Student: How can a small binder grip a site that mixes greasy side chains with charged and polar ones, spread over helices and strands? The target is a DNA repair protein from Sordariomycetes, or possibly one domain of it.

Target: MTSTTPLEDAIRAKVMAAFNPQTLEIYNDSHLHSHHKAMQGSTSRETHFRLVITSDVFQSKMQPTRHRMVYALLRDEMAREGGIHALQLKTLTPEEEERQMLKKQKAAEAAEAEAQKTEETLPPQSTT

Starting minibinder: QDKEEILKEFTEFIRFMFEEFYENIGVENIERIFESIFIGEYEDEYIKEYARRVFKKLKKEFL

Co-folded model of the target and the binder:
């Protein structure tokens, strides 16, 4: 079985082994710019990746160090001909991932409360 | 101050990126990678401004 995405496969394998992530999302965005040129036998257009990595290894580390850890891990994939040229990272601890999820939930609750507030904020009260 | 520590970390990151990857991905991609750090949880405009000054300085020194 031969992979048509060797860079993505390598990223997944290395990140799983080194960081044992709770969450790993890999997005190949290269196709958004050139319809199927990369599929015509060239991997040079598989050069745009976005990774979301949630792992305990990032505990107590600032973002620059977290990013350096990932780029160091993927040094070969970034340095080789036809390799990764644009690699965006979102690196989280499990606690930060949970906080991000709660922030989204609070935004959704605020939108619901705003709609409900329109219904309930018109009491027939006059105290002026 | 925590500012000094995080700026040291940005300096180490930026130097690492230039030393390891400049010849293969170029300065434009290194700058894009550097800016991607701020998409996440870094909301302190003071830290962002200092980090960008460090990037500009190291870019000059390296190139």
């Amino acid at each position: 079985m031969t992979s048509t995405t060797p860079l993505e496969d390598a990223i997944r394998a290395k990140v799983m082994a080194a960081f044992n992530p709770q969450t790993l999302e890999i997005y190949n965005d290269s196709h958004l710019h050139s319809h199927h040129k990369a599929m015509q036998g060239s991997t040079s257009r598989e050069t745009h990746f976005r990774l979301v990595i949630t792992s305990d290894v990032f505990q107590s580390k600032m973002q620059p160090t977290r990013h350096r850890m990932v780029y160091a891990l993927l040094r070969d994939e970034m340095a080789r001909e036809g390799g990764i040229h644009a690699l965006q990272l979102k690196t989280l601890t499990p606690e930060e991932e949970e906080r991000q999820m709660l922030k989204k939930q609070k935004a959704a609750e605020a939108a619901e409360a705003e709609a409900q507030k329109t219904e309930e904020t018109l009491p027939p009260q006059s105290t002026t | 101050q925590d500012k000094e520590e995080i700026l040291k970390e940005f300096t180490e990151f930026i130097r690492f990126m230039f030393e390891e990857f400049y010849e293969n991905i170029g300065v434009e991609n290194i700058e894009r990678i550097f800016e991607s750090i701020f998409i996440g949880e870094y909301e302190d405009e003071y830290i962002k401004e200092y980090a960008r000054r460090v990037f500009k300085k190291l870019k000059k020194e390296f190139l």

Tutor: It has to cover the greasy parts without stranding polar groups away from water. All structures and outcomes here are computed predictions, not laboratory measurements. The binder's first helix lies along the target from Met62 to Ala79, and its second reaches His67, Tyr71, His85 and Gln88.

Student: Binder Asn24 hydrogen-bonds to the backbone of target Ala79, and Arg32 grazes target His48 and Ala86. How does N24I+R32F rank against the start?

Tutor: The mutant is predicted to bind more strongly and becomes the best design so far. Ile24 gives up the hydrogen bond but stays against Ala79, Phe32 settles onto Ala86, and binder Glu41 reaches target Gln63. Covering those alanines with nonpolar groups probably helps, though neither mutation is isolated.

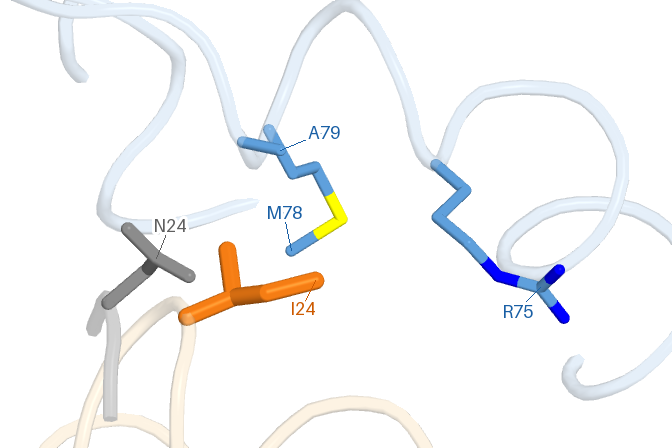
N24I near target Arg75, Met78 and Ala79, with the old side chain gray, the new one orange and target residues blue. The close-ups each come from a single predicted structure, whose polar contacts are dashed; the text follows the consensus of the predictions, so the two can differ.

Student: Binder Glu9 hydrogen-bonds to target Thr65, Glu12 forms a salt bridge with Arg68, and Phe13 contacts Pro64, His67, Arg68 and Tyr71. Is E9K+E12R+F13V beneficial?

Tutor: No, it is predicted to be highly detrimental, and no reliable binding arrangement emerges. Positive charges near Arg68 and the loss of a central ring could each be responsible.

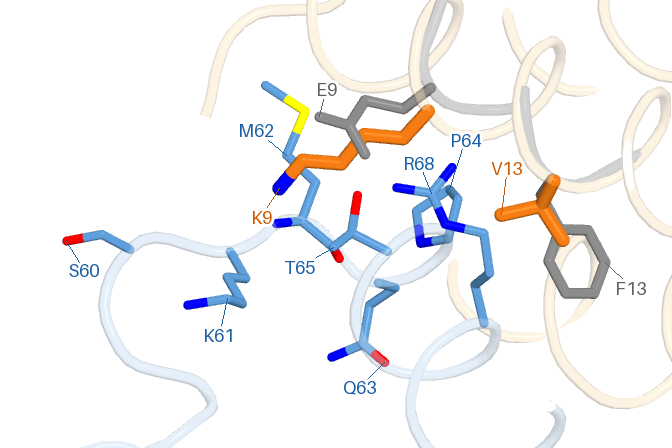
F13V and E9K laid onto the earlier design's pose, near target Met62, Pro64, Thr65 and Arg68.

Student: Binder Asn29, on the second helix, rests against target His85. Does N29D hold the target more firmly?

Tutor: No, about as firmly in the prediction, so Asn29 stays. Aspartate adds a hydrogen bond to His85, and binder Ile33 reaches target Ala86. The bond may only repay the cost of drawing a charge out of water.

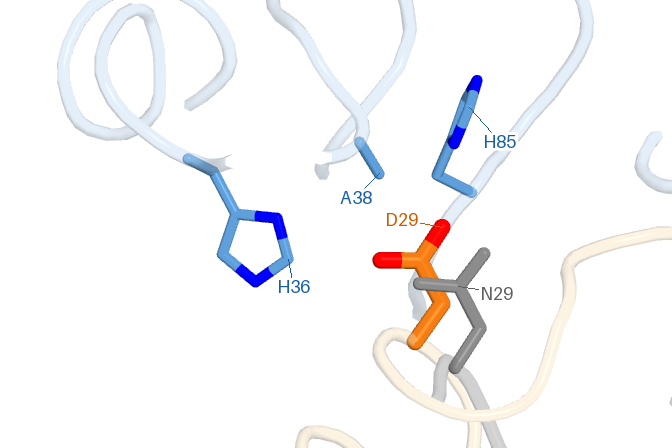
N29D near target His36, Ala38 and His85.

Student: Binder Phe10 touches target Pro64, Glu12 pairs with Arg68, and Glu41 touches Gln63. Where does F10Y+E12D+E41Q rank?

Tutor: It appears stronger in the model, and all three mutations carry forward. Tyr10 and Gln41 keep the same partners, while the shorter Asp12 hardly reaches Arg68. The contacts don't explain the gain, but that salt bridge seems dispensable.

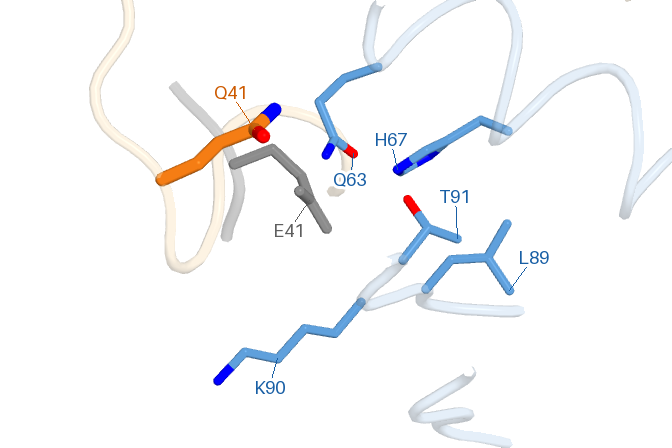
E41Q near target Gln63, His67, Leu89 and Lys90.

Student: Binder Phe21 contacts target Tyr71, Arg75 and Met78, Tyr22 has no steady partner, and Ile37 touches Pro64 and His67. Does F21Y+Y22A+I37N help?

Tutor: No, predicted binding suffers greatly. Tyr21 hydrogen-bonds to the backbone of Tyr71, and Asn37 to Tyr71 and the backbone of Leu87 and Leu89. Binder Gln41 shifts from target Gln63 to Leu89, and binder Glu9 loses its bond to the Thr65 backbone. Perhaps the hydroxyl fits poorly at 21, or Ala22 weakens the binder's fold. New hydrogen bonds evidently guarantee nothing.

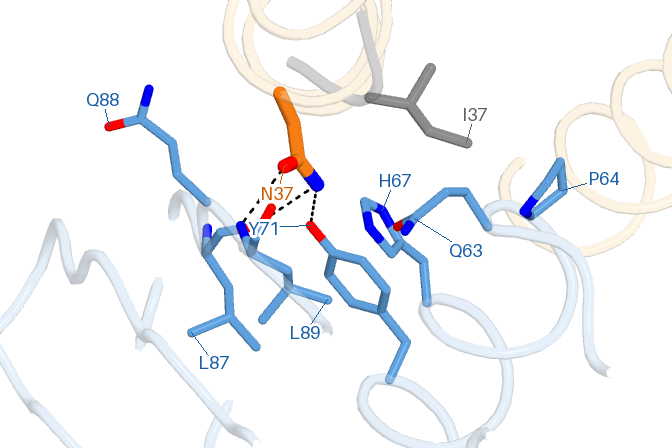
I37N near target His67, Tyr71, Leu87 and Leu89.

Student: Binder Lys8 makes no lasting contact, and Ser36 lies against target Gln88. Is the grip firmer with K8Q+S36K?

Tutor: No, it is predicted to be far looser. Neither new residue finds a partner, binder Ile37 moves from target His67 to Leu87, and binder Gln41 leaves target Gln63. Lysine may be too long for the place beside Gln88, although K8Q could contribute.

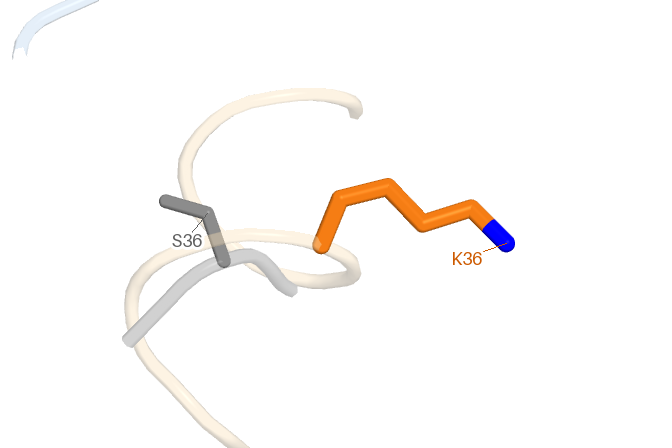
S36K with the old binder laid onto the new pose and no target residue close enough to draw.

Student: Binder Phe13 sits among target Pro64, His67, Arg68 and Tyr71, while Ile39 only brushes Gln88. Which binds more strongly, F13V+I39L or the best design so far?

Tutor: The best design so far, by a wide predicted margin, and the mutant cannot be placed reliably. F13V has now accompanied that result twice. Valine probably cannot fill the ring's space, and it favors helices less.

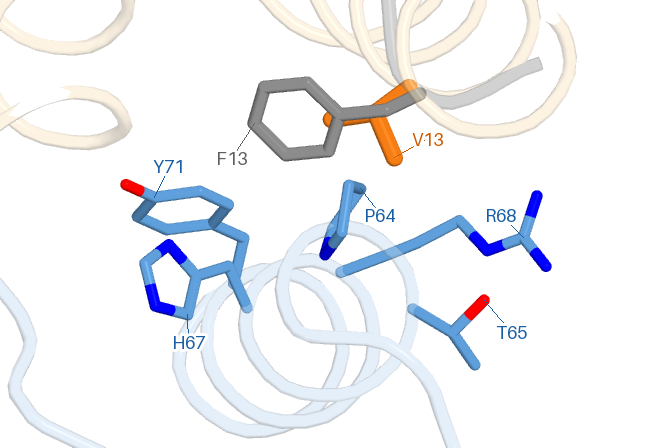
F13V near target Pro64, His67, Arg68 and Tyr71.

Student: Binder Lys3, early in the first helix, has no steady target contact. Is K3R an advantage?

Tutor: No, it looks inconsequential in the prediction and is not kept. Arginine preserves the charge and likewise finds no partner.

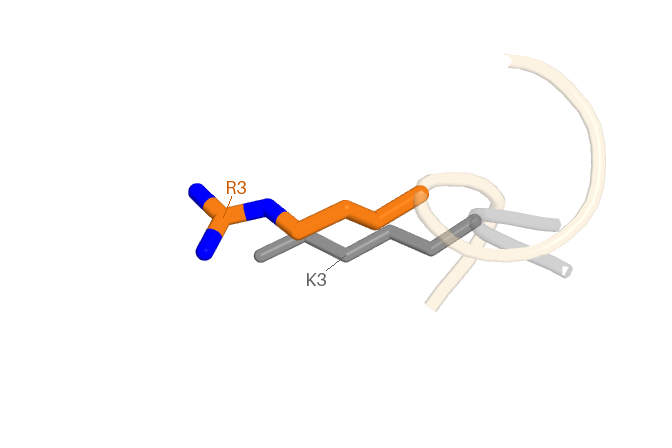
K3R, with no target residue close enough to draw.

Student: Binder Glu5 touches target Met62, while Phe13 and Phe21 flank target Tyr71. Does E5P+F13Y+F21S tighten the hold?

Tutor: No, the computed hold is much weaker, with no dependable pose. Proline can disrupt the helix, tyrosine brings a hydroxyl that needs a partner, and serine removes a broad nonpolar surface. Any of these might suffice.

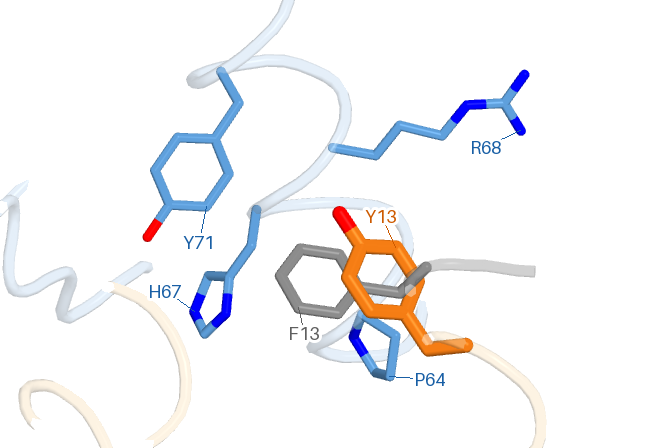
F13Y near target Pro64, His67, Arg68 and Tyr71.

Student: The binder's Tyr42 and Leu63 lie in loops, neither in steady contact with the target. How does Y42I+L63Q compare?

Tutor: The mutant is predicted to be stronger and becomes the best design so far. Neither new residue engages the target, and binder Ser36 and Gln41 lose touch with target Gln88 and Gln63. The contacts leave this gain unexplained.

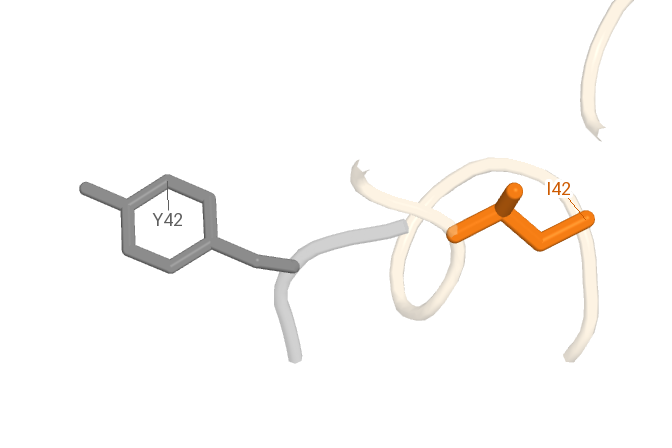
Y42I with the old binder laid onto the new pose and no target residue close enough to draw.

Student: Binder Glu9 touches target Met62 and Pro64 and hydrogen-bonds to both the side chain and backbone of Thr65. Binder Gln41 skims target His67 and Leu89. Is E9S+Q41K beneficial?

Tutor: No, it is predicted to be very harmful. Ser9 still touches Met62 and Pro64 but loses the Thr65 bonds, while Lys41 gains one to the Leu89 backbone. Serine is probably too short, and extra positive charge may also suit this basic site poorly.

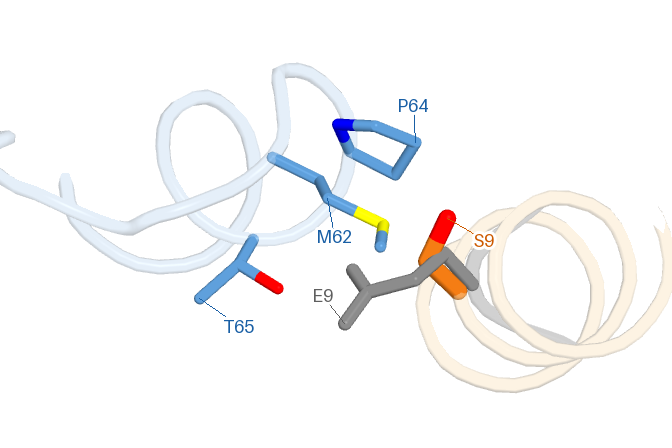
E9S near target Met62, Pro64 and Thr65.

Student: Binder Ile37 now only grazes target Tyr71 and Leu87. Does I37S bind more firmly?

Tutor: Yes, the prediction is firmer, so Ser37 carries forward. It touches Gln88 and hydrogen-bonds to the Leu89 backbone. Binder Ser36 now bonds to Gln88, Phe32 also reaches Gln88, and Ile25 meets target His85, though Glu9 loses its bond to the Thr65 backbone. A polar side chain likely satisfies the strand's exposed backbone, which isoleucine's cannot, and lets the helix settle against it.

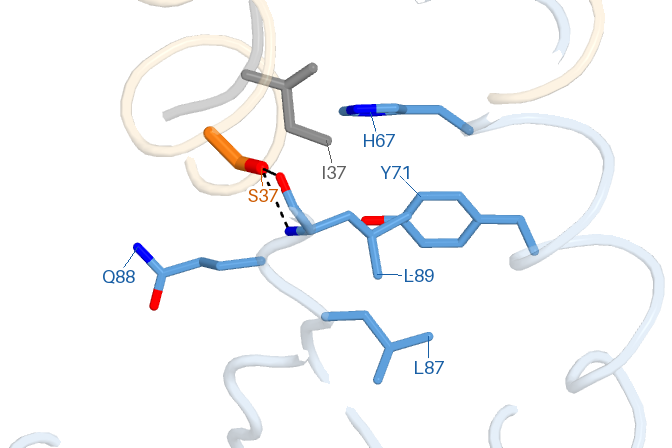
I37S near target Tyr71, Leu87, Gln88 and Leu89.

Student: Binder Asn29 touches target His85, and Gln41 now hydrogen-bonds to the backbone of target Leu89. How does N29Q+Q41L rank?

Tutor: The best design so far is predicted to bind more strongly. Gln29 keeps its contact, but Leu41 loses the bond. Binder Ile25 also leaves His85, and binder Phe38 loses its contact and backbone hydrogen bond with target Gln63. Removing the polar group at 41 is a plausible cause, though the longer residue at 29 may share it.

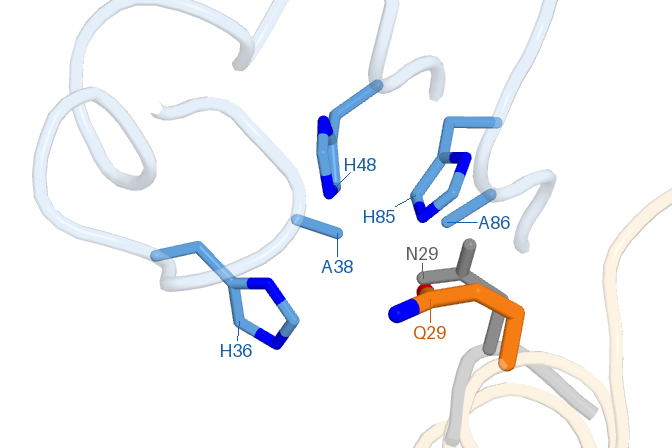
N29Q near target His36, His48, His85 and Ala86.

Student: Binder Gln1 has no steady partner, and Glu28 just brushes target Ala38. Does Q1M+E28D improve engagement?

Tutor: No, it makes little predicted difference and is set aside. Met1 reaches target Met62, while Asp28 has no lasting contact. A chain end may be too mobile for its contact to add much.

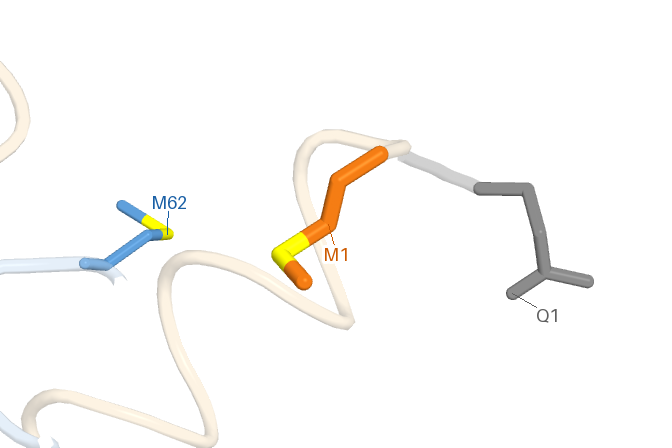
Q1M near target Met62, with the old binder laid onto the new pose.

Student: Binder Ser37 touches target Gln88 and bonds to the Leu89 backbone. Is S37N any firmer?

Tutor: No, it is modelled as about equally firm, so serine stays. Asparagine keeps both interactions and also nestles against Leu89. Either small polar residue seems to serve, suggesting that the earlier loss with I37N came from its companion mutations or that different background.

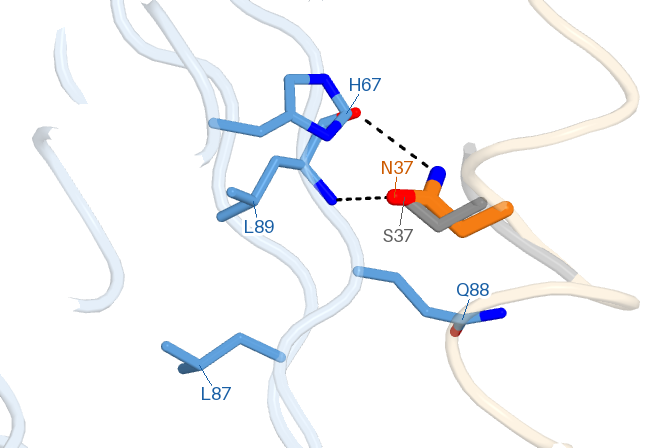
S37N near target His67, Leu87, Gln88 and Leu89.

Student: Binder Met17 lies against target Tyr71, Asn29 against His85, and Ile42 just reaches Gln63. Which is stronger, M17R+N29E+I42L or the best design so far?

Tutor: The best design so far is predicted to be far stronger. Arg17 still touches Tyr71, Glu29 adds a hydrogen bond to target His36, and Leu42 contacts Gln63. Despite other added contacts, binder Phe16, Ile25 and Phe32 lose target Ala72, Met78 and Ala86, respectively. A charge at 17 may unsettle that nonpolar packing, but it is not tested alone.

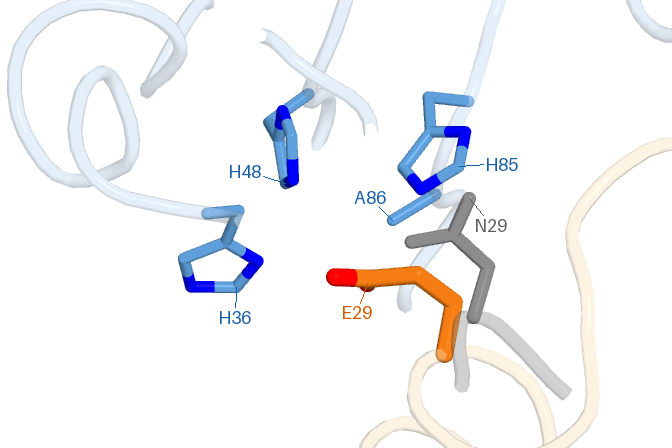
N29E near target His36, His48, His85 and Ala86.

Student: Which design is best overall?

Tutor: The one carrying F10Y+E12D+N24I+R32F+I37S+E41Q+Y42I+L63Q. Its predicted binding is far better than the start's, and its interface is modelled with confidence.

Final minibinder: QDKEEILKEYTDFIRFMFEEFYEIIGVENIEFIFESSFIGQIEDEYIKEYARRVFKKLKKEFQ

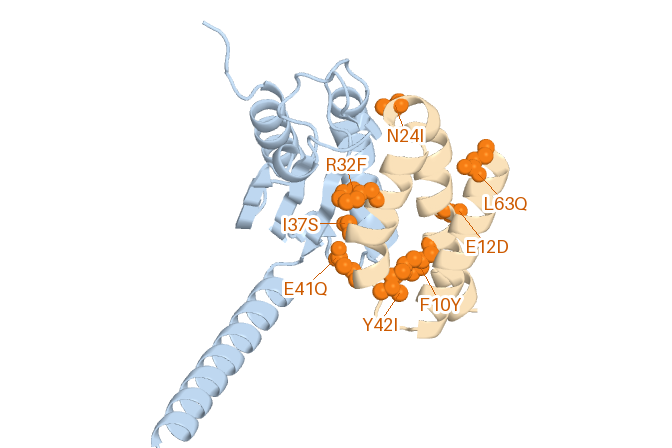
The whole final complex, with the target pale blue, the binder pale orange and side chains that differ from the start as orange spheres.

Student: What does this target want from a binder?

Tutor: The predictions favor a nonpolar face on the first helix. Binder Phe13, Phe16, Met17 and Phe21 gather around target Tyr71, Tyr10 covers Pro64, and Ile24 and Ile25 cover Met78. At its borders, binder Glu9 hydrogen-bonds to target Thr65 and Glu20 pairs with Arg75.

On the second helix, they favor nonpolar Phe32 and Ile33 over target Ala86, and Phe38 against target Gln63, Pro64 and His67. Polar groups suit the target strand: binder Ser36 for Gln88, and serine or asparagine at 37 plus Gln41 for the Leu89 backbone. Asparagine or aspartate serves at 29, beside target His85.

They disfavor shrinking the binder's rings at 13 and 21 or adding hydroxyls to them, removing Glu9, placing leucine at 41, and bringing positive charges into the interface. Those warnings all come from combined mutations, so each position's share remains an inference.